# Minibinder variants against a FeoA family protein

The target was a FeoA family protein from Bacillota.

Target sequence: MALYELRKNQKCTIEKMPSNSLLQSLGLRQGIVVSVMSKQPFGGPIVVKVGNRSIAVDKDIAKNIEIKVVS

Starting binder sequence: MLSEEELSERFERALKELEEFAREDKERGEKSTRVAIIFRDPEKNEYALAFEVDLLDDEEVEEKIEELRKESPHKAALMRRMVKRLKKILN

This is the structural model for those sequences.
Amino acid sequence: MALYELRKNQKCTIEKMPSNSLLQSLGLRQGIVVSVMSKQPFGGPIVVKVGNRSIAVDKDIAKNIEIKVVS
Amino acid sequence: MLSEEELSERFERALKELEEFAREDKERGEKSTRVAIIFRDPEKNEYALAFEVDLLDDEEVEEKIEELRKESPHKAALMRRMVKRLKKILN
């Protein structure tokens, strides 16, 4: 499943993502639990929470991150 | 390549989502003081916007915005707006 497909208030673990040092430095790496906190219904960026970070990523980035739903 | 107008529009949508998250986070009694915004440029395989900062670290904020201003005054102005609006919600 792609990260962009998560609904608000769902949690997931990251299974695969593009190699990207910026994303990894933000805490987005395989095995980390993230929450989708805010998402517009008609597309656009999403906001995810990782620890004490809020991260707004655009649709293209979120579509290329594979996740597994946890809850 | 994103125009400044298109980047501003995408940025404003992202900022509104970050503000909504910050209000909800505050209602839960939590704080997320670090913020990042990352937009990809679909034409150049590079970031149209990439910025990350601790909103409560004034020195880091000023340093990172000034460095960004050297490359793009427009993007620096957008980040200044983000920091200003999000800090009001954190308080």

All structures and outcomes here were computed, so the rankings reflect predictions rather than measured binding.

## Mutant 1: F21V

F21V, in the binder's first helix, gave a large predicted gain. Phenylalanine had rested against target M37, V47, K49 and S54, whereas valine kept only the hydrophobic M37 and V47. Binder S32 gained hydrogen bonds to target N52 and S54, although some contacts elsewhere were lost. The ring may have crowded this patch, with valine letting the neighbouring loop settle. This mutant became the running best.

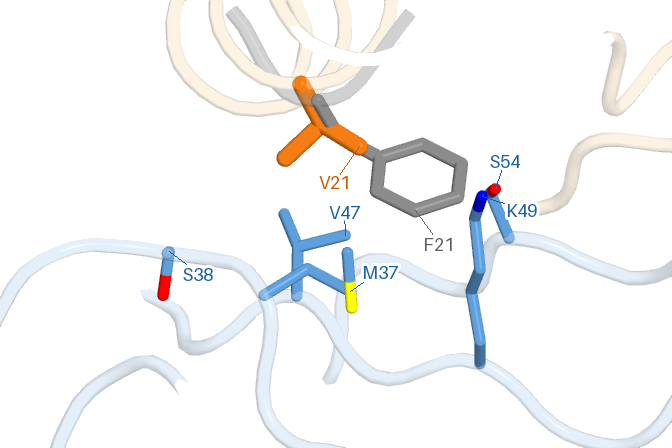
F21V with target M37, V47, K49 and S54, showing the old side chain in gray, the new one in orange and target residues in blue. Here and below, any dashes link polar atoms that lie close in one sampled model; the text counts only contacts that most of the models share.

## Mutant 2: E9R, A14H and F39I

With E9R, A14H and F39I, computed binding went up. In the first helix, alanine 14 had touched only target P45; histidine also reached A56, V57 and D58, hydrogen bonding to the D58 backbone. Binder position 9 had no stable contact before or after, and position 39 remained marginal. Histidine filling spare room seemed the likeliest cause, though it was not isolated. All three edits were carried forward.

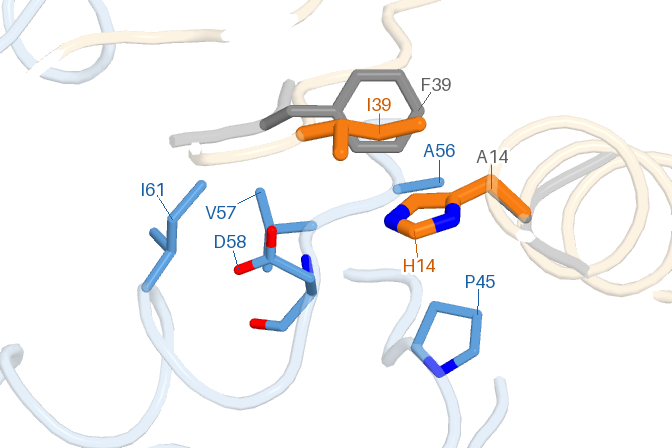
A14H and F39I with target P45, A56, V57, D58 and I61.

## Mutant 3: V21A and R40N

V21A with R40N ranked worse than the running best and was dropped. Alanine still met target M37 and V47. Asparagine preserved the contacts with target D58 and I61 and added a hydrogen bond to D60, but binder I38 lost target L26. Thinner hydrophobic packing may have outweighed the new polar contacts; either edit could have been responsible.

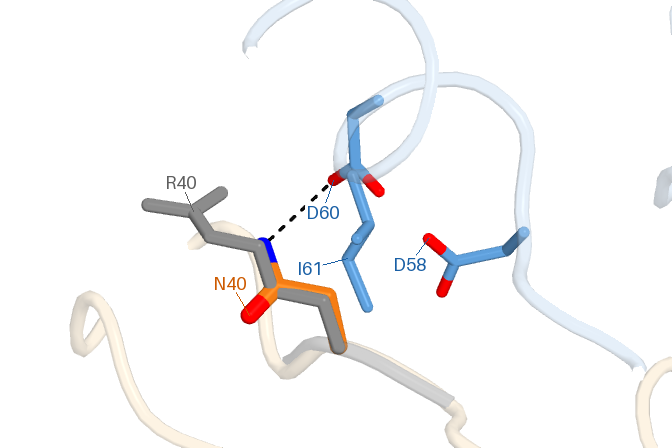
R40N with target D58, D60 and I61.

## Mutant 4: V35A

V35A left predicted affinity about the same and was not kept. At this position in the binder's first strand, both residues only grazed target S54. New hydrogen bonds from binder T33 and R34 to target N52 brought no evident benefit.

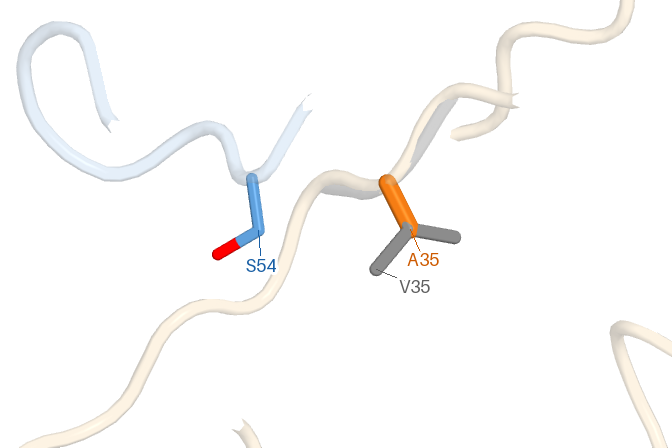
V35A with target S54.

## Mutant 5: I38S

I38S caused a large predicted loss. Isoleucine had reached from the first strand into a hydrophobic patch formed by target L26, V57 and I61. Serine gave up that packing while making backbone hydrogen bonds with target A56 and D58. Strand pairing apparently could not compensate for removing the nonpolar side chain.

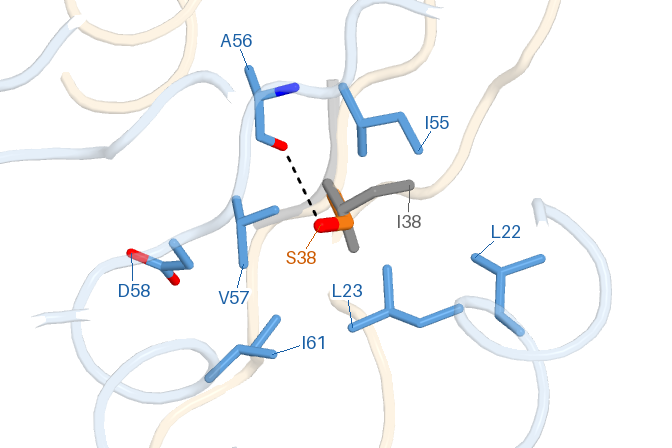
I38S with target L22, A56, V57, D58 and I61.

## Mutant 6: R28K

R28K ranked level with the running best, which stayed in place. Arginine had sat near the like-charged target K49. Lysine merely brushed target M37, and binder E30 formed a salt bridge with target K49. The charge arrangement looked more favorable but seemed to matter little.

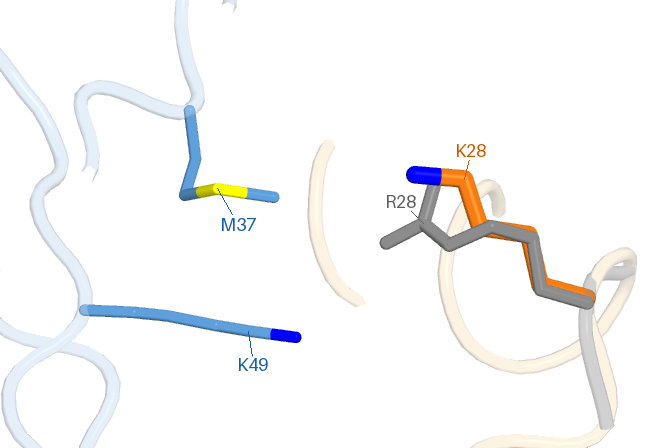
R28K with target M37 and K49.

## Mutant 7: L18K, E24K and V35A

Computed binding fell sharply with L18K, E24K and V35A. The mutant could not be placed reliably on the target, so its contacts were unknown. Previously, binder L18 had covered target V47, S54 and A56, and binder E24 had formed a salt bridge with target K8. Since V35A alone was neutral, suspicion fell on the lysines: one would bury a charge, and the other would turn attraction into repulsion.

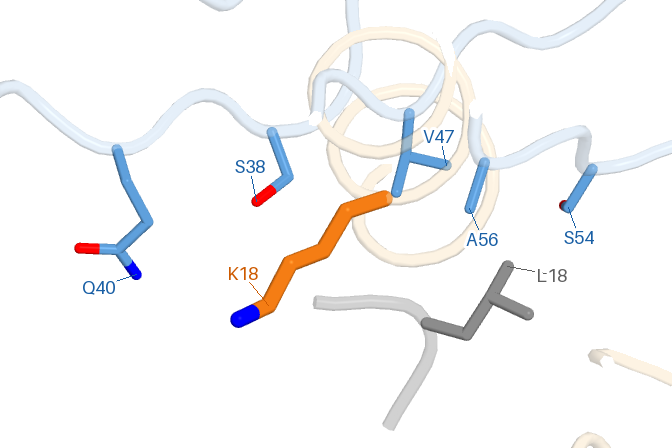
L18K laid onto the earlier design's pose, with target V47, S54 and A56.

## Mutant 8: A36W

A36W, in the first strand, ranked far worse. Like alanine, tryptophan touched target L26 and I55 and paired through its backbone with S54 and A56. However, binder E52 lost target L26, and the hydrogen bond from binder H14 moved off the backbone of target D58 to its side chain. The bulky ring may have strained a close fit, though the contacts did not clearly explain so large a loss.

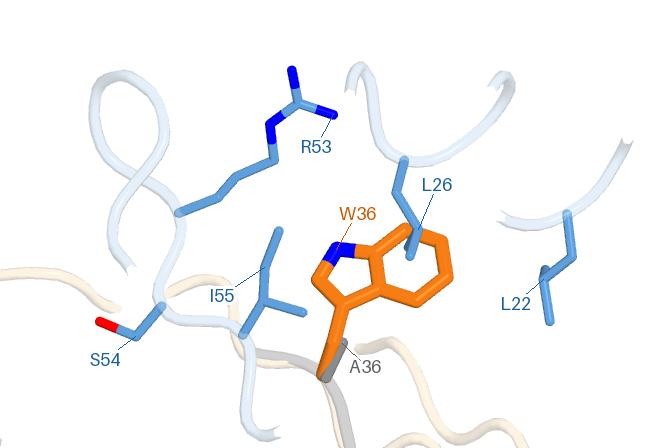
A36W with target L22, L26, S54 and I55.

## Mutant 9: H14R

Predicted affinity was much lower with H14R. Arginine kept target P45 and A56 and formed a salt bridge with D58, but lost histidine's hydrogen bond to the D58 backbone. Both binder positions 14 and 38 lost contact with target V57. A compact fit appeared to matter more here than complementary charge.

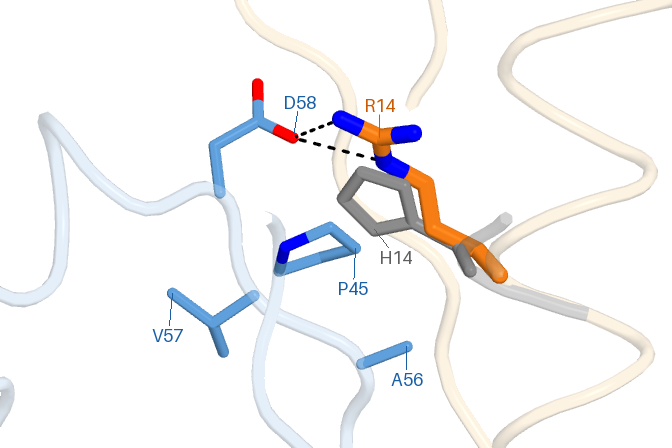
H14R with target P45, A56, V57 and D58.

## Mutant 10: V35H

V35H made no appreciable difference to computed binding and was set aside. Histidine, like valine, scarcely reached target S54, suggesting that this side chain contributed little to the interface.

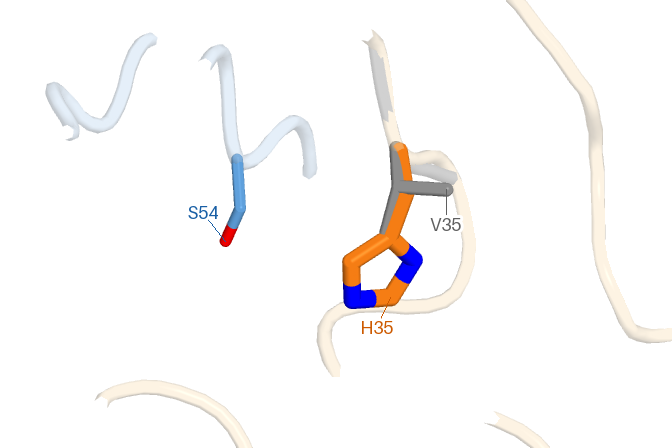
V35H with target S54.

## Mutant 11: D25S

The ranking held steady with D25S, and the running best was unchanged. Serine lost aspartate's salt bridge to target K49 and found no lasting replacement. That ion pair was apparently dispensable, as is common where water competes for the charges.

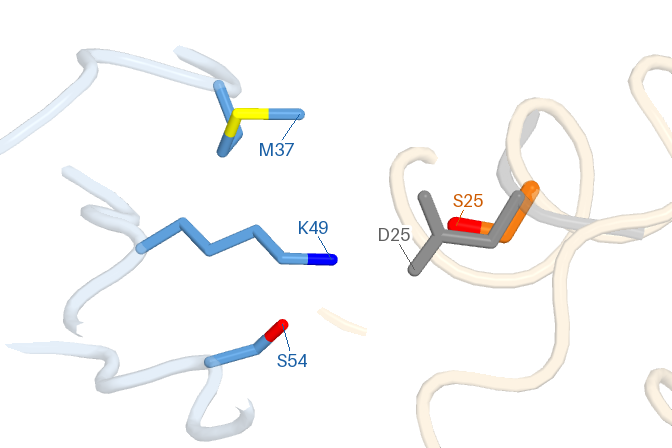
D25S with target M37, K49 and S54.

## Mutant 12: V21I, V35I and I38A

Together, V21I, V35I and I38A produced a large predicted loss. The new isoleucines made the same contacts as the valines they replaced. Alanine 38 maintained backbone pairing but no longer reached target L26, V57 or I61. The resemblance to I38S pointed to position 38, although the other edits could have contributed.

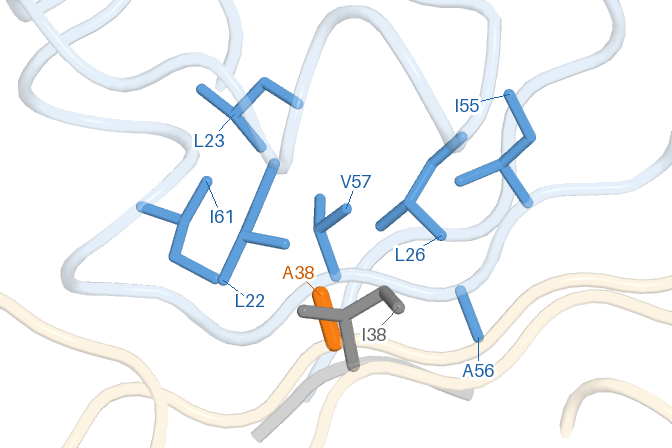
I38A with target L26, A56, V57 and I61.

## Mutant 13: E17G and I39L

Computed binding rose sharply with E17G and I39L. Glutamate 17 had hydrogen bonded to target S38 and Q40, which glycine only skimmed. Binder E20 now bonded to target S38, and binder R13 to the backbone of target P41, while binder H14 switched its bond to the side chain of target D58. Position 39 stayed marginal.

Glycine usually destabilizes a helix, but removing the side chain may have let this one sit better against the target. Neither edit was tested alone, and both entered the running best.

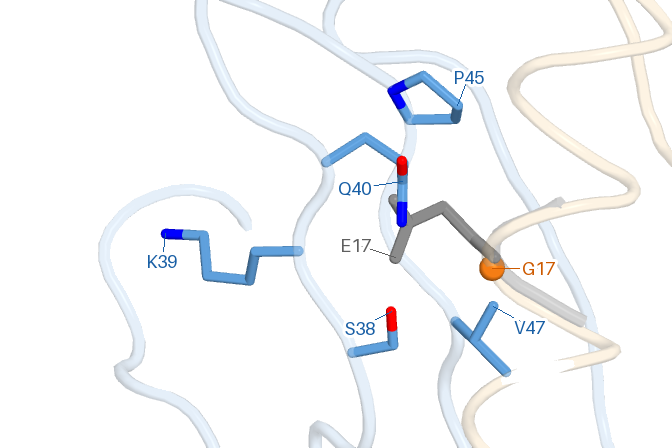
E17G with target S38, Q40 and V47.

## Mutant 14: V21M and I37W

V21M with I37W ranked far below the new running best. Methionine extended beyond target M37 and V47 to S54, as phenylalanine had, and tryptophan pressed against target A56, which isoleucine had hardly met. Meanwhile, binder I38 lost target L22 and V57, and binder Y47 lost its hydrogen bond to target N20. Added bulk at either position may have displaced more useful packing.

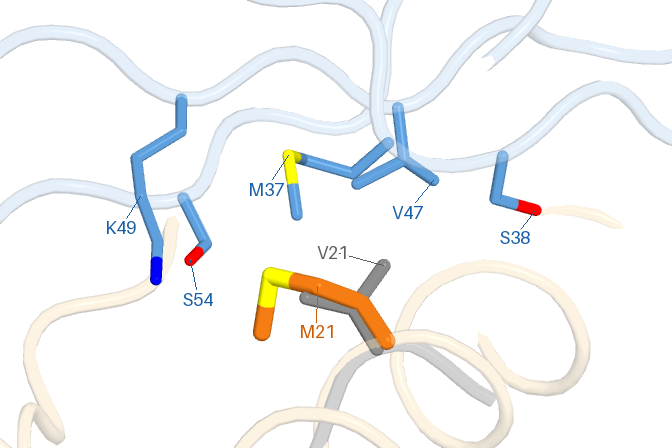
V21M with target M37, V47 and S54.

## Mutant 15: V35T

With V35T, predicted affinity was essentially unchanged, and valine was retained. Threonine had the same glancing contact with target S54, consistent with the tolerance already seen for alanine and histidine.

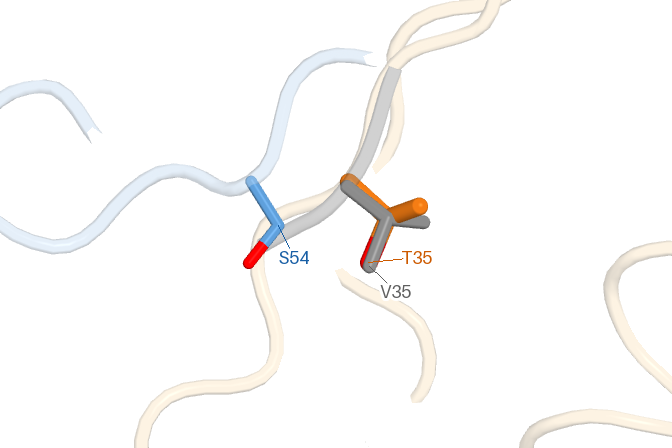
V35T with target S54.

## Mutant 16: S32D and R34K

S32D and R34K brought neither a predicted gain nor a loss and were not adopted. In the binder loop, aspartate exchanged serine's hydrogen bond to the target N52 backbone for packing against N52 and a salt bridge with K49. Lysine 34 reproduced arginine's contacts, pairing with the backbone of target S54 and lying against the like-charged R53. The exchange appeared roughly even.

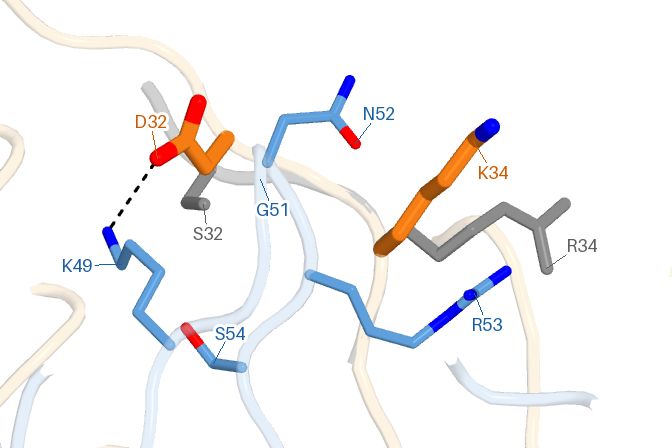
S32D and R34K with target K49, N52, R53 and S54.

## Mutant 17: R13Y

R13Y ranked alongside the running best without replacing it. Tyrosine stayed against target P45 but lacked arginine's hydrogen bond to the P41 backbone, suggesting that this bond was not essential.

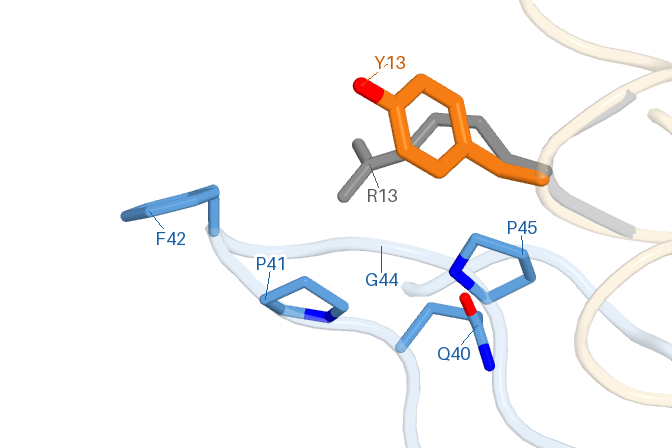
R13Y with target P41 and P45.

## Mutant 18: H14Q, A36W and I38K

Predicted affinity was far lower with H14Q, A36W and I38K. Glutamine kept a hydrogen bond to target D58 but lost V57, and tryptophan spread onto target L26 and R53. Lysine lost target L22 and I61 while bringing a charge near the nonpolar L26 and V57. Each edit was a plausible liability, and their shares could not be separated.

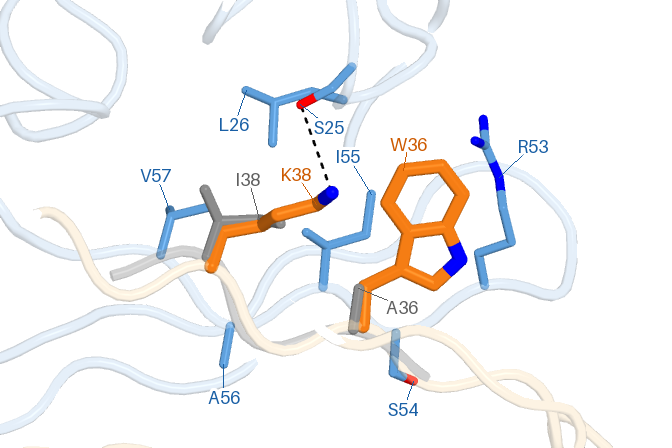
I38K and A36W with target L26, R53, I55 and V57.

## Mutant 19: A36W

A36W alone, now on the running best from mutant 13, sent computed binding steeply down. Tryptophan kept the backbone pairing and the contact with target I55, and added target L22 and L26. At the same time, binder I38 lost target L22 and binder E52 lost target L26. The ring seemed to compete for surface that its neighbours already covered.

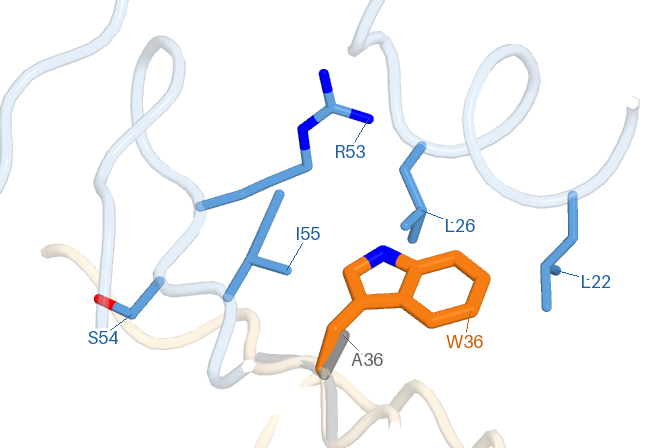
A36W with target L22, L26, R53 and I55.

## The final design and what the predictions favored

Mutant 13 was the best overall and ranked far better than the start, with a confidently predicted interface. Relative to the starting binder, it carried E9R, A14H, E17G, F21V and F39L.

Final binder sequence: MLSEEELSRRFERHLKGLEEVAREDKERGEKSTRVAIILRDPEKNEYALAFEVDLLDDEEVEEKIEELRKESPHKAALMRRMVKRLKKILN

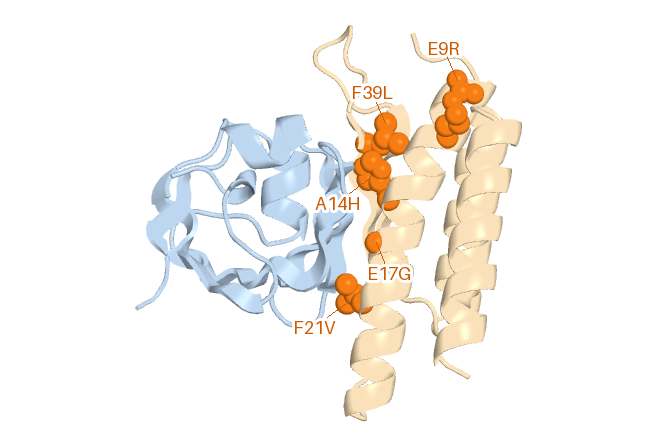
The final complex, with the target in pale blue, the binder in pale orange and side chains that differ from the start as orange spheres.

The predictions favored a binder strand paired with target S54 and A56 through the backbone of binder positions 34, 36 and 38. Along it, position 36 suited a small alanine, and position 38 a hydrophobic isoleucine reaching target L22, L26, V57 and I61. Binder R40, Y47 and E52 flanked this region, but their contributions were not isolated.

On the binder helix, the preferred combination was histidine 14 against target P45 and A56 to D58, leucine 18 over target V47, S54 and A56, and a compact valine 21 on target M37 and V47. Glycine 17 was favored in combination with leucine 39. Binder position 35 tolerated varied side chains, and the substitutions tried at 13, 25, 28, 32 and 34 mattered little.

The predictions argued against phenylalanine at binder position 21, tryptophan at 36, arginine at 14, and loss of the large nonpolar side chain at 38. Lysines at 18 and 24 were disfavored as a pair. Overall, they favored preserving close hydrophobic packing over adding bulk or peripheral salt bridges.